User: What chemical problem does this site pose? It is on a DUF222 domain-containing protein from Thermomonosporaceae, and the starting design is a 74-residue minibinder.

Target: MSDEEAWRAEEEAWRAQEAAWHAEADSVFAALLAKVEVERPAPGSRFVSELESEAAGWLVSLALRCDEREYVEAWCLRLGHGLPSGHPMLGLSGLCIGHLSRRFGCVSSEARALVEELAARCRRDPTDVDGNAISGLEDVESYAPRHPRIAKLARWPRRTWYRLRSKFGRS

Starting binder: MSKKVKFEDLPERVKEAIRKAIKKQRKYLPPGDPFHFYPPVPGDDDDPDVYFTVDVDEDGNEENLEIYEFNLLQ

Predicted starting complex, target first:
């Protein structure tokens, strides 16, 4: 098998894996949003069920590993706008936008506005939005500032890192 | 897909990220209120991807710490 044939096969496998991740994550997040329309917990009573735990794991995993920044941002936006007051994934949506800013050095205007709003809600009432939103805002301001005169270096996406390691024959 | 892991089994960098997240979030909640939160954990080749939930009692003690690890490469 030529190096070009191996590269092409690896790219197809990675693209298929990413599509599988999107399908599974979409299903989990949709189920979460459907659940909160039927079941709204009382204020001050916050439970992490198996579905919320799995959704949180998917969102964090996507924010740390998925190369499709806009896809992950879209879910952060939907969850951050669609989840009720007190839901733990409100703050998590902000935190994950912070992860994206660290990885890519930029986020959309809509994502920045969401994180700023969630952080402001947390400052007024931490039982509304938890402190993960504050951590997310700090990352956005550090890695994707509105005035990019001084910005921290973004990390390479993990998929690109694996490809570079493979090319150097260290696998 | 996530699996539960023990705090003691995590790399020290991940443990410190969890400790820092807990400490930071406590200043935004009154003491004694239970809460759940997820830390920022930077990716690294050797570090697991984790999230956790924890309650904090009135004295500032951690309760019900649960840590979950997951891997997108399956």
């Amino acid at each position: 098998m030529s190096d070009e044939e191996a590269w092409r096969a690896e790219e197809e496998a990675w693209r298929a894996q990413e599509a599988a991740w999107h399908a599974e994550a979409d299903s989990v997040f949709a189920a979460l949003l459907a659940k909160v329309e039927v079941e709204r917990p009382a204020p001050g009573s916050r439970f992490v069920s198996e579905l919320e735990s799995e959704a949180a794991g998917w969102l964090v995993s996507l924010a740390l590993r998925c190369d499709e920044r806009e896809y992950v941002e879209a879910w952060c936006l939907r969850l951050g706008h669609g989840l009720p007051s007190g839901h733990p994934m409100l703050g998590l949506s902000g935190l994950c936008i912070g992860h994206l800013s660290r990885r890519f050095g930029c986020v959309s205007s809509e994502a920045r506005a969401l994180v700023e709003e969630l952080a402001a809600r947390c400052r007024r009432d931490p039982t509304d939005v938890d402190g993960n939103a504050i951590s997310g805002l700090e990352d956005v301001e550090s890695y994707a500032p509105r005035h990019p005169r001084i910005a921290k270096l973004a990390r390479w996406p993990r998929r690109t890192w694996y490809r570079l390691r493979s090319k150097f024959g260290r696998s | 897909m996530s699996k539960k892991v023990k705090f003691e089994d995590l790399p020290e960098r991940v443990k410190e990220a969890i400790r820092k997240a807990i400490k930071k979030q406590r200043k935004y909640l009154p003491p004694g209120d239970p809460f759940h939160f997820y830390p920022p954990v930077p990716g690294d080749d050797d570090d697991p991807d984790v999230y956790f939930t924890v309650d904090v009692d009135e004295d500032g003690n951690e309760e019900n710490l649960e840590i979950y690890e997951f891997n997108l490469l399956q």

Advisor: A binder must cover exposed, partly greasy helices while accommodating charges of both signs. Initially, the binder's Y28 lies against target C122, G131 and I134, its F70 against G57, V60 and S61, and its K24 and D49 form salt bridges with target E138 and R65. Every structure and binding verdict here comes from computation, not experiment.

User: What does swapping in Y28F+F37Y+F70Q do to the binder?

Advisor: Computed binding goes down. No reliable pose emerges, so new contacts are unknown. Helix position 28 loses its hydroxyl, marginal strand position 37 gains one, and strand position 70 trades a packing ring for a polar amide. Blame cannot be divided.

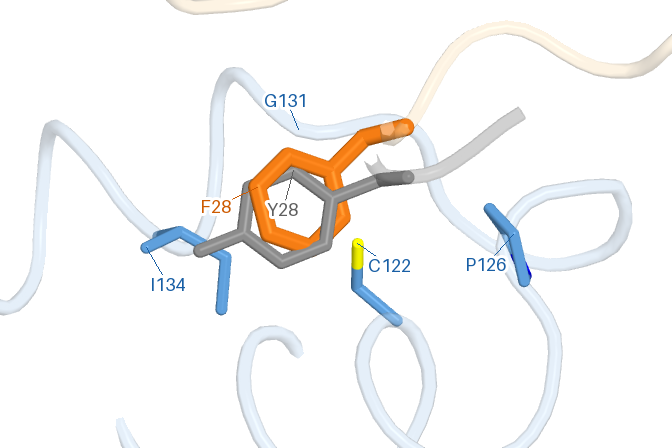
Y28F near target C122, P126, G131 and I134, with the old side chain gray, the new orange and target residues blue. Each close-up shows one of several predicted models, with close polar atoms joined by dashes; the text counts only contacts that most of the models share.

User: And Y38L+V41L+G43K?

Advisor: The modelled interaction is essentially unchanged, though the pose moves. In this binder loop, L38 gives up tyrosine's faint contact with target L95 and N132, L41 grazes R102 instead of H99, and K43 brings positive charge near R65. The starting design remains the current lead.

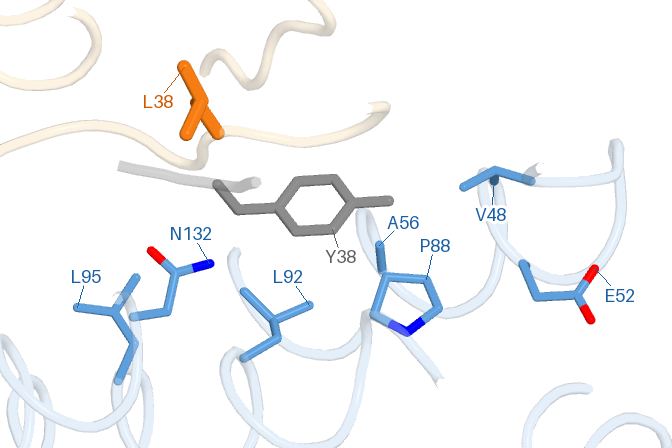
Y38L among target residues including A56, L92, L95 and N132.

User: What about Q25M+Y28Q+D45Q?

Advisor: This variant is a poorer predicted binder, with no dependable pose. Methionine cannot make the hydrogen bond from binder Q25 to target G131's backbone, and glutamine lacks Y28's ring; either could matter. Binder loop residue D45 only brushed target R158.

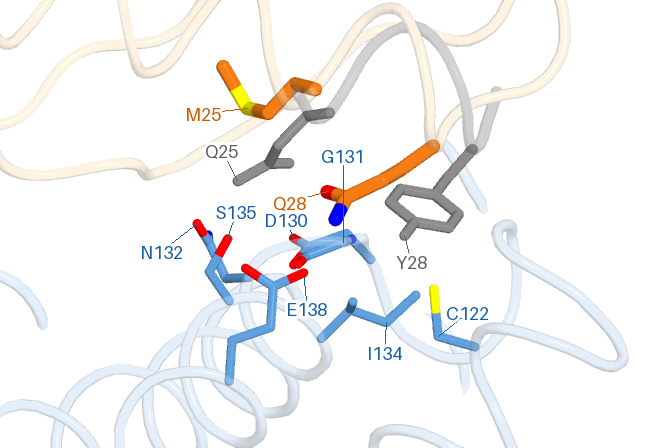
Y28Q and Q25M near target residues including C122, G131 and I134.

User: How does E8K+P30V+D55Y fare?

Advisor: Computed binding goes up sharply, making this the current lead. None of the old residues held a target contact. Now loop V30 packs against target T127 and strand Y55 grazes R46, while K8 stays clear. The binder repositions, and its D47 pairs with target R65. Added packing may help, but no swap is isolated.

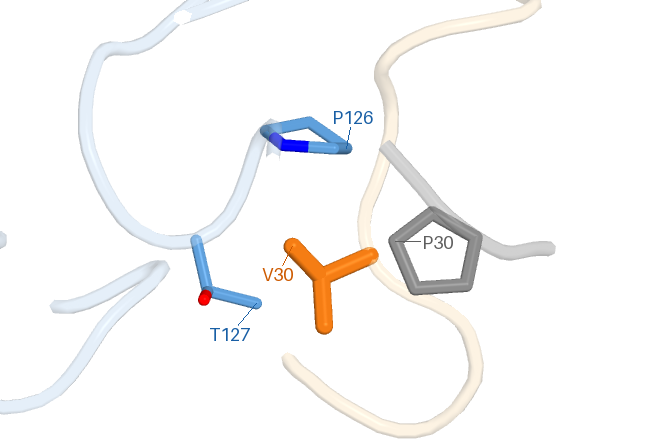
P30V beside target P126 and T127, with the old binder overlaid on the new pose.

User: What does Y38F do?

Advisor: Computed binding holds level, so the swap is not kept. The binder's Y38 lay against target A56 and L92, its backbone hydrogen-bonding to N132; F38 meets L64, H99 and R102 instead. The hydroxyl seems dispensable here.

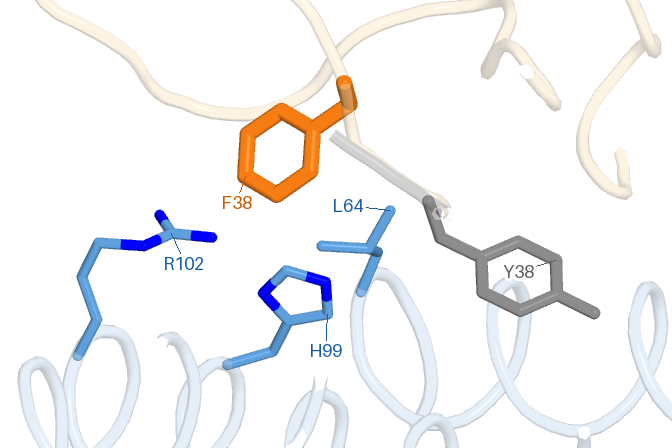
Y38F near target L64, H99 and R102, with the old binder overlaid on the new pose.

User: And T53Y?

Advisor: The modelled interaction gets weaker. The binder's strand threonine had no lasting contact, whereas tyrosine reaches target F47 and the pose shifts. Pairing aromatic rings is usually favorable, so the contacts leave this loss unexplained.

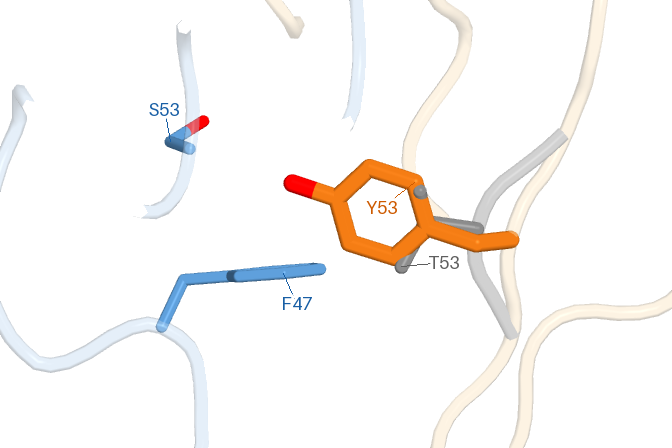
T53Y beside target F47 and S53.

User: What happens with D49E?

Advisor: Predicted binding is about the same, and the current lead stays. The longer acid loses this binder loop position's light touch on target R65. The binder's D47 also parts from target R158, while its L72 gains V60, perhaps compensating.

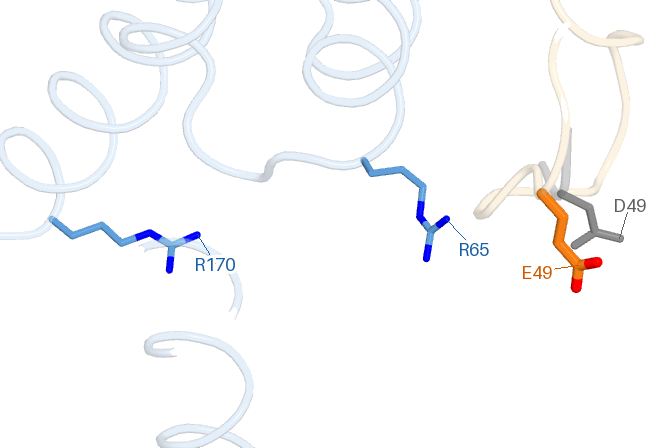
D49E near target R65 and R170.

User: How about H36P+E66I+L72Y?

Advisor: Computed binding goes down steeply, and no pose is trustworthy. Proline may distort the binder strand that skimmed target P88 and N132. Isoleucine cannot keep binder E66's salt bridge to target R46, and tyrosine enlarges a loop leucine that nestled against target S61, L64 and R65. Any could contribute.

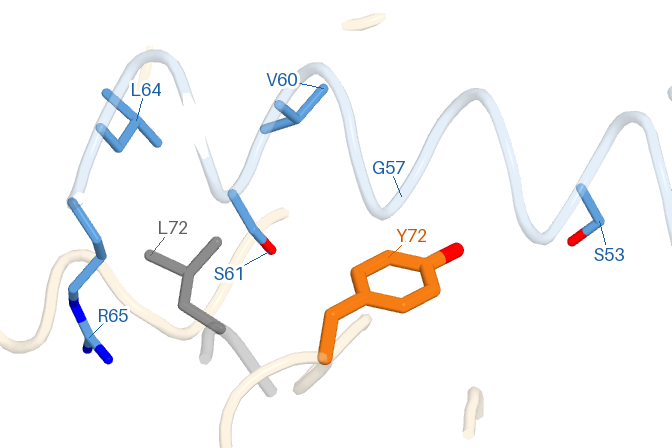
L72Y near target V60, S61, L64 and R65, with the variant overlaid on the earlier pose.

User: And Y28R+Y55F+F70W?

Advisor: It is a much poorer predicted binder. The binder's Y28 covered target C122, R123 and I134, but arginine merely brushes P126. Binder F55 finds target F47, and W70 spreads over S53, E54 and G57. Losing the ring at 28 plausibly outweighs those additions.

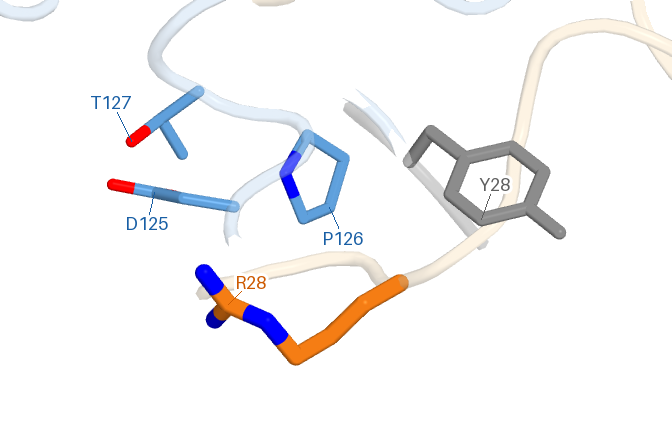
Y28R near target D125, P126 and T127, with the old binder overlaid on the new pose.

User: What comes of Q25N+V41Y+Y55I?

Advisor: The modelled interaction gets weaker. The binder's Q25 hydrogen-bonded to target N132 and S135; asparagine, one carbon shorter, only skims G131 and S135, suggesting that reach matters. Position 41 stays out of contact, and I55 grazes target F47 instead of R46.

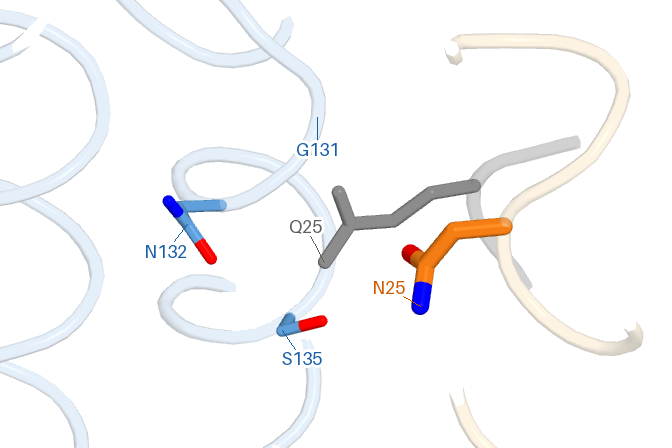
Q25N beside target G131, N132 and S135.

User: What about D33T+D49S+E66S?

Advisor: Computed binding goes down. In a shifted pose, binder loop residue T33 newly meets target D130, and S49 brushes R65 as aspartate did. Serine at strand position 66 forfeits the salt bridge to target R46, a likely cost, though not tested separately.

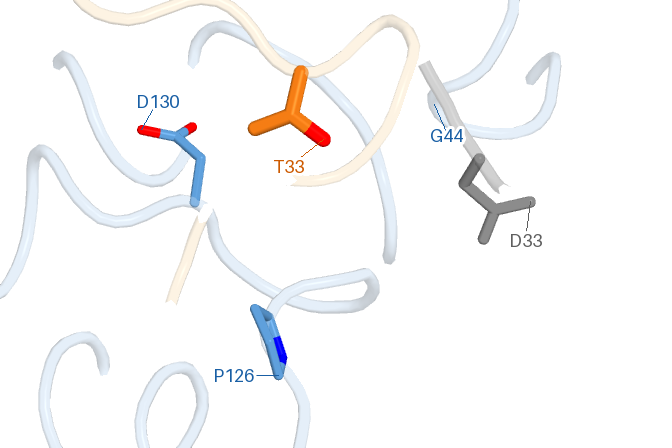
D33T near target G44, P126 and D130, with the old binder overlaid on the new pose.

User: And D44F+D47E+L72E?

Advisor: The modelled interaction gets far weaker. Among these binder loop swaps, E47 keeps its charge yet loses aspartate's salt bridges to target R65 and R158. E72 trades leucine's packing for a faint touch on target S61, and previously free position 44 only grazes K167. Both acid geometry and nonpolar coverage may matter.

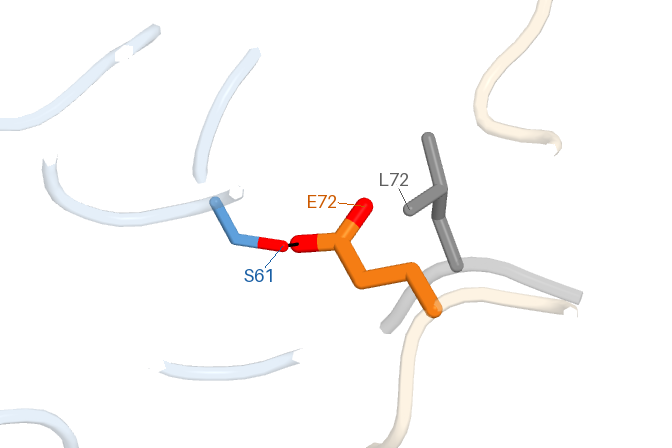
L72E beside target S61, with the old binder overlaid on the new pose.

User: How does P40Y+T53Y do?

Advisor: This is a better predicted binder and becomes the current lead. Binder loop residue P40 skimmed target H99; Y40 hydrogen-bonds to R102 through its backbone, perhaps helped by removing proline's constraint. Y53 has no stable contact, while binder Y38 and D47 gain hydrogen bonds to target R65. Since T53Y alone lowers computed binding, P40Y appears to make the difference, by itself or in partnership.

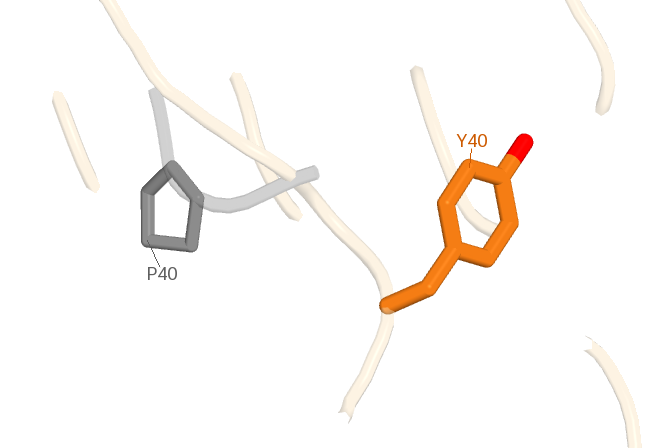
P40Y, with the old binder overlaid on the new pose and no target residue near enough to draw.

User: What does Y55W+E66K do?

Advisor: Computed binding goes down heavily. Binder W55 adds target F47 to tyrosine's contact with R46, but K66 reverses the charge that paired with that arginine. The pose moves, and binder P34, Y38 and Y40 lose hydrogen bonds. The reversal is a reasonable suspect, though tryptophan's bulk could contribute.

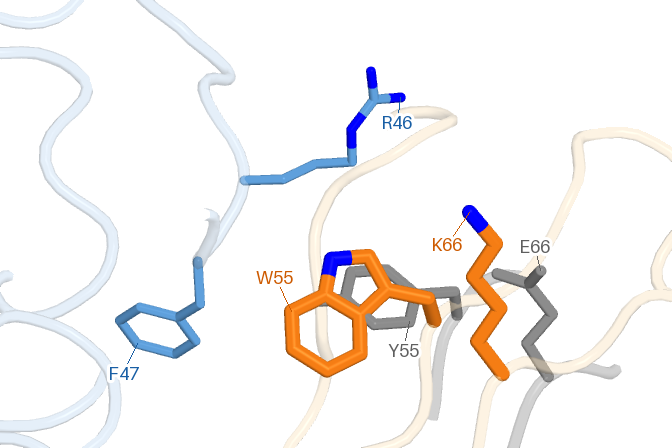
Y55W and E66K beside target R46 and F47.

User: And V41Y+L72Y?

Advisor: The variant is a far poorer predicted binder. Position 41 loses its slight contact with target R102 and R155. Y72 still packs, but trades target V60 for R65, which loses polar links to binder Y38, D47 and P48. The ring may disrupt that network, although neither swap is isolated.

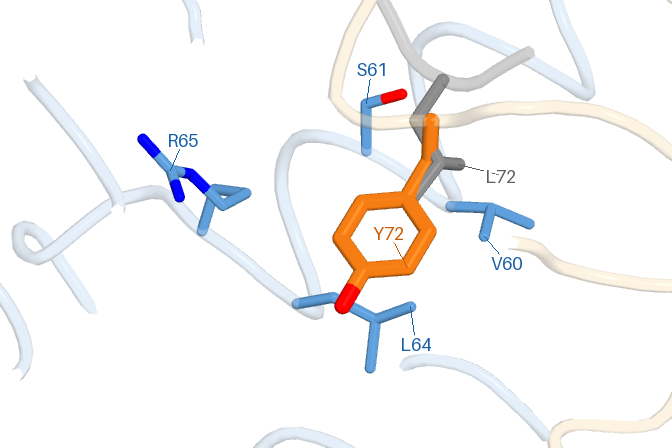
L72Y against target V60, S61, L64 and R65.

User: What about L29S?

Advisor: The modelled interaction gets much stronger, giving a new current lead. The binder's loop leucine had no persistent contact, and serine only brushes target P126, so the effect looks indirect. A small polar residue may let the loop settle differently. As the pose shifts, binder M1 meets target E54, S2 hydrogen-bonds to S53, and Y28 leaves C122 and R123 while hydrogen-bonding to E138.

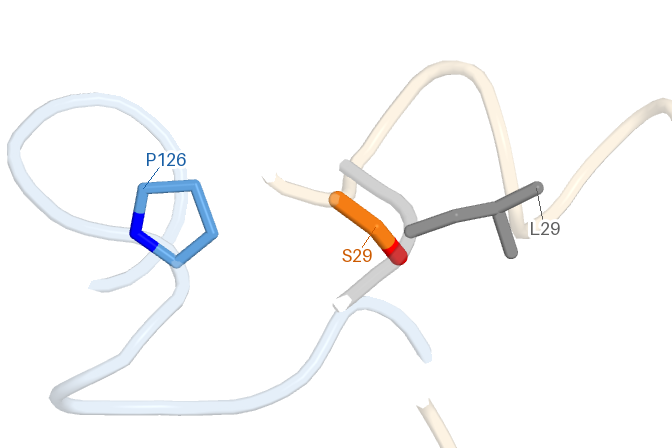
L29S beside target P126.

User: Which design is best overall?

Advisor: The one carrying E8K+L29S+P30V+P40Y+T53Y+D55Y, a far better predicted binder than the start, with a confidently modelled interface.

Final binder: MSKKVKFKDLPERVKEAIRKAIKKQRKYSVPGDPFHFYPYVPGDDDDPDVYFYVYVDEDGNEENLEIYEFNLLQ

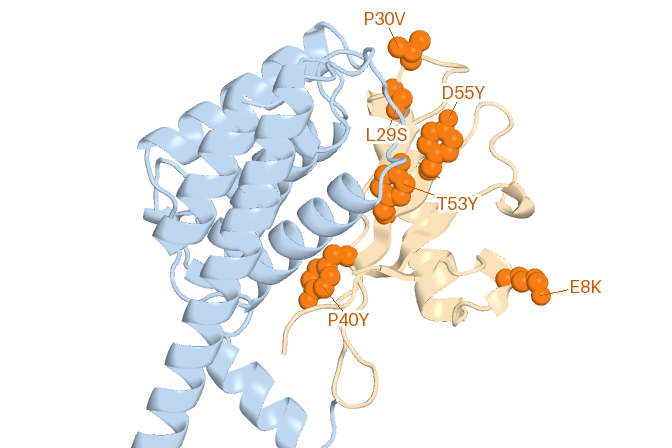
The final complex, with the target pale blue, the binder pale orange and changed side chains as orange spheres.

User: So what does this target want from a binder?

Advisor: The predictions favor nonpolar coverage of its helices: binder F70 on target A56, G57 and V60, binder L72 on S61 and L64, and binder L73 on W21 and W58. Binder tyrosines carry much of the rest, with Y28 on target I134, Y38 on L92, Y40 on L64 and W156, Y51 on H99, Y53 on F47 and Y55 on R46. Position 38 tolerates phenylalanine in an earlier lead.

They also favor complementary polar groups: binder E66 and D49 facing target R46 and R65, binder K24 facing E138, binder Q25 reaching S135, and binder H36 hydrogen-bonding to D130. In the loop near target P126, serine suits position 29, beside a packing valine at 30.

Variants that replace Y28, Q25, E66 or L72 all have lower computed binding, although each includes other swaps. The predictions therefore argue against losing the ring at 28, shortening 25, removing the acid at 66, or putting bulk or charge at 72.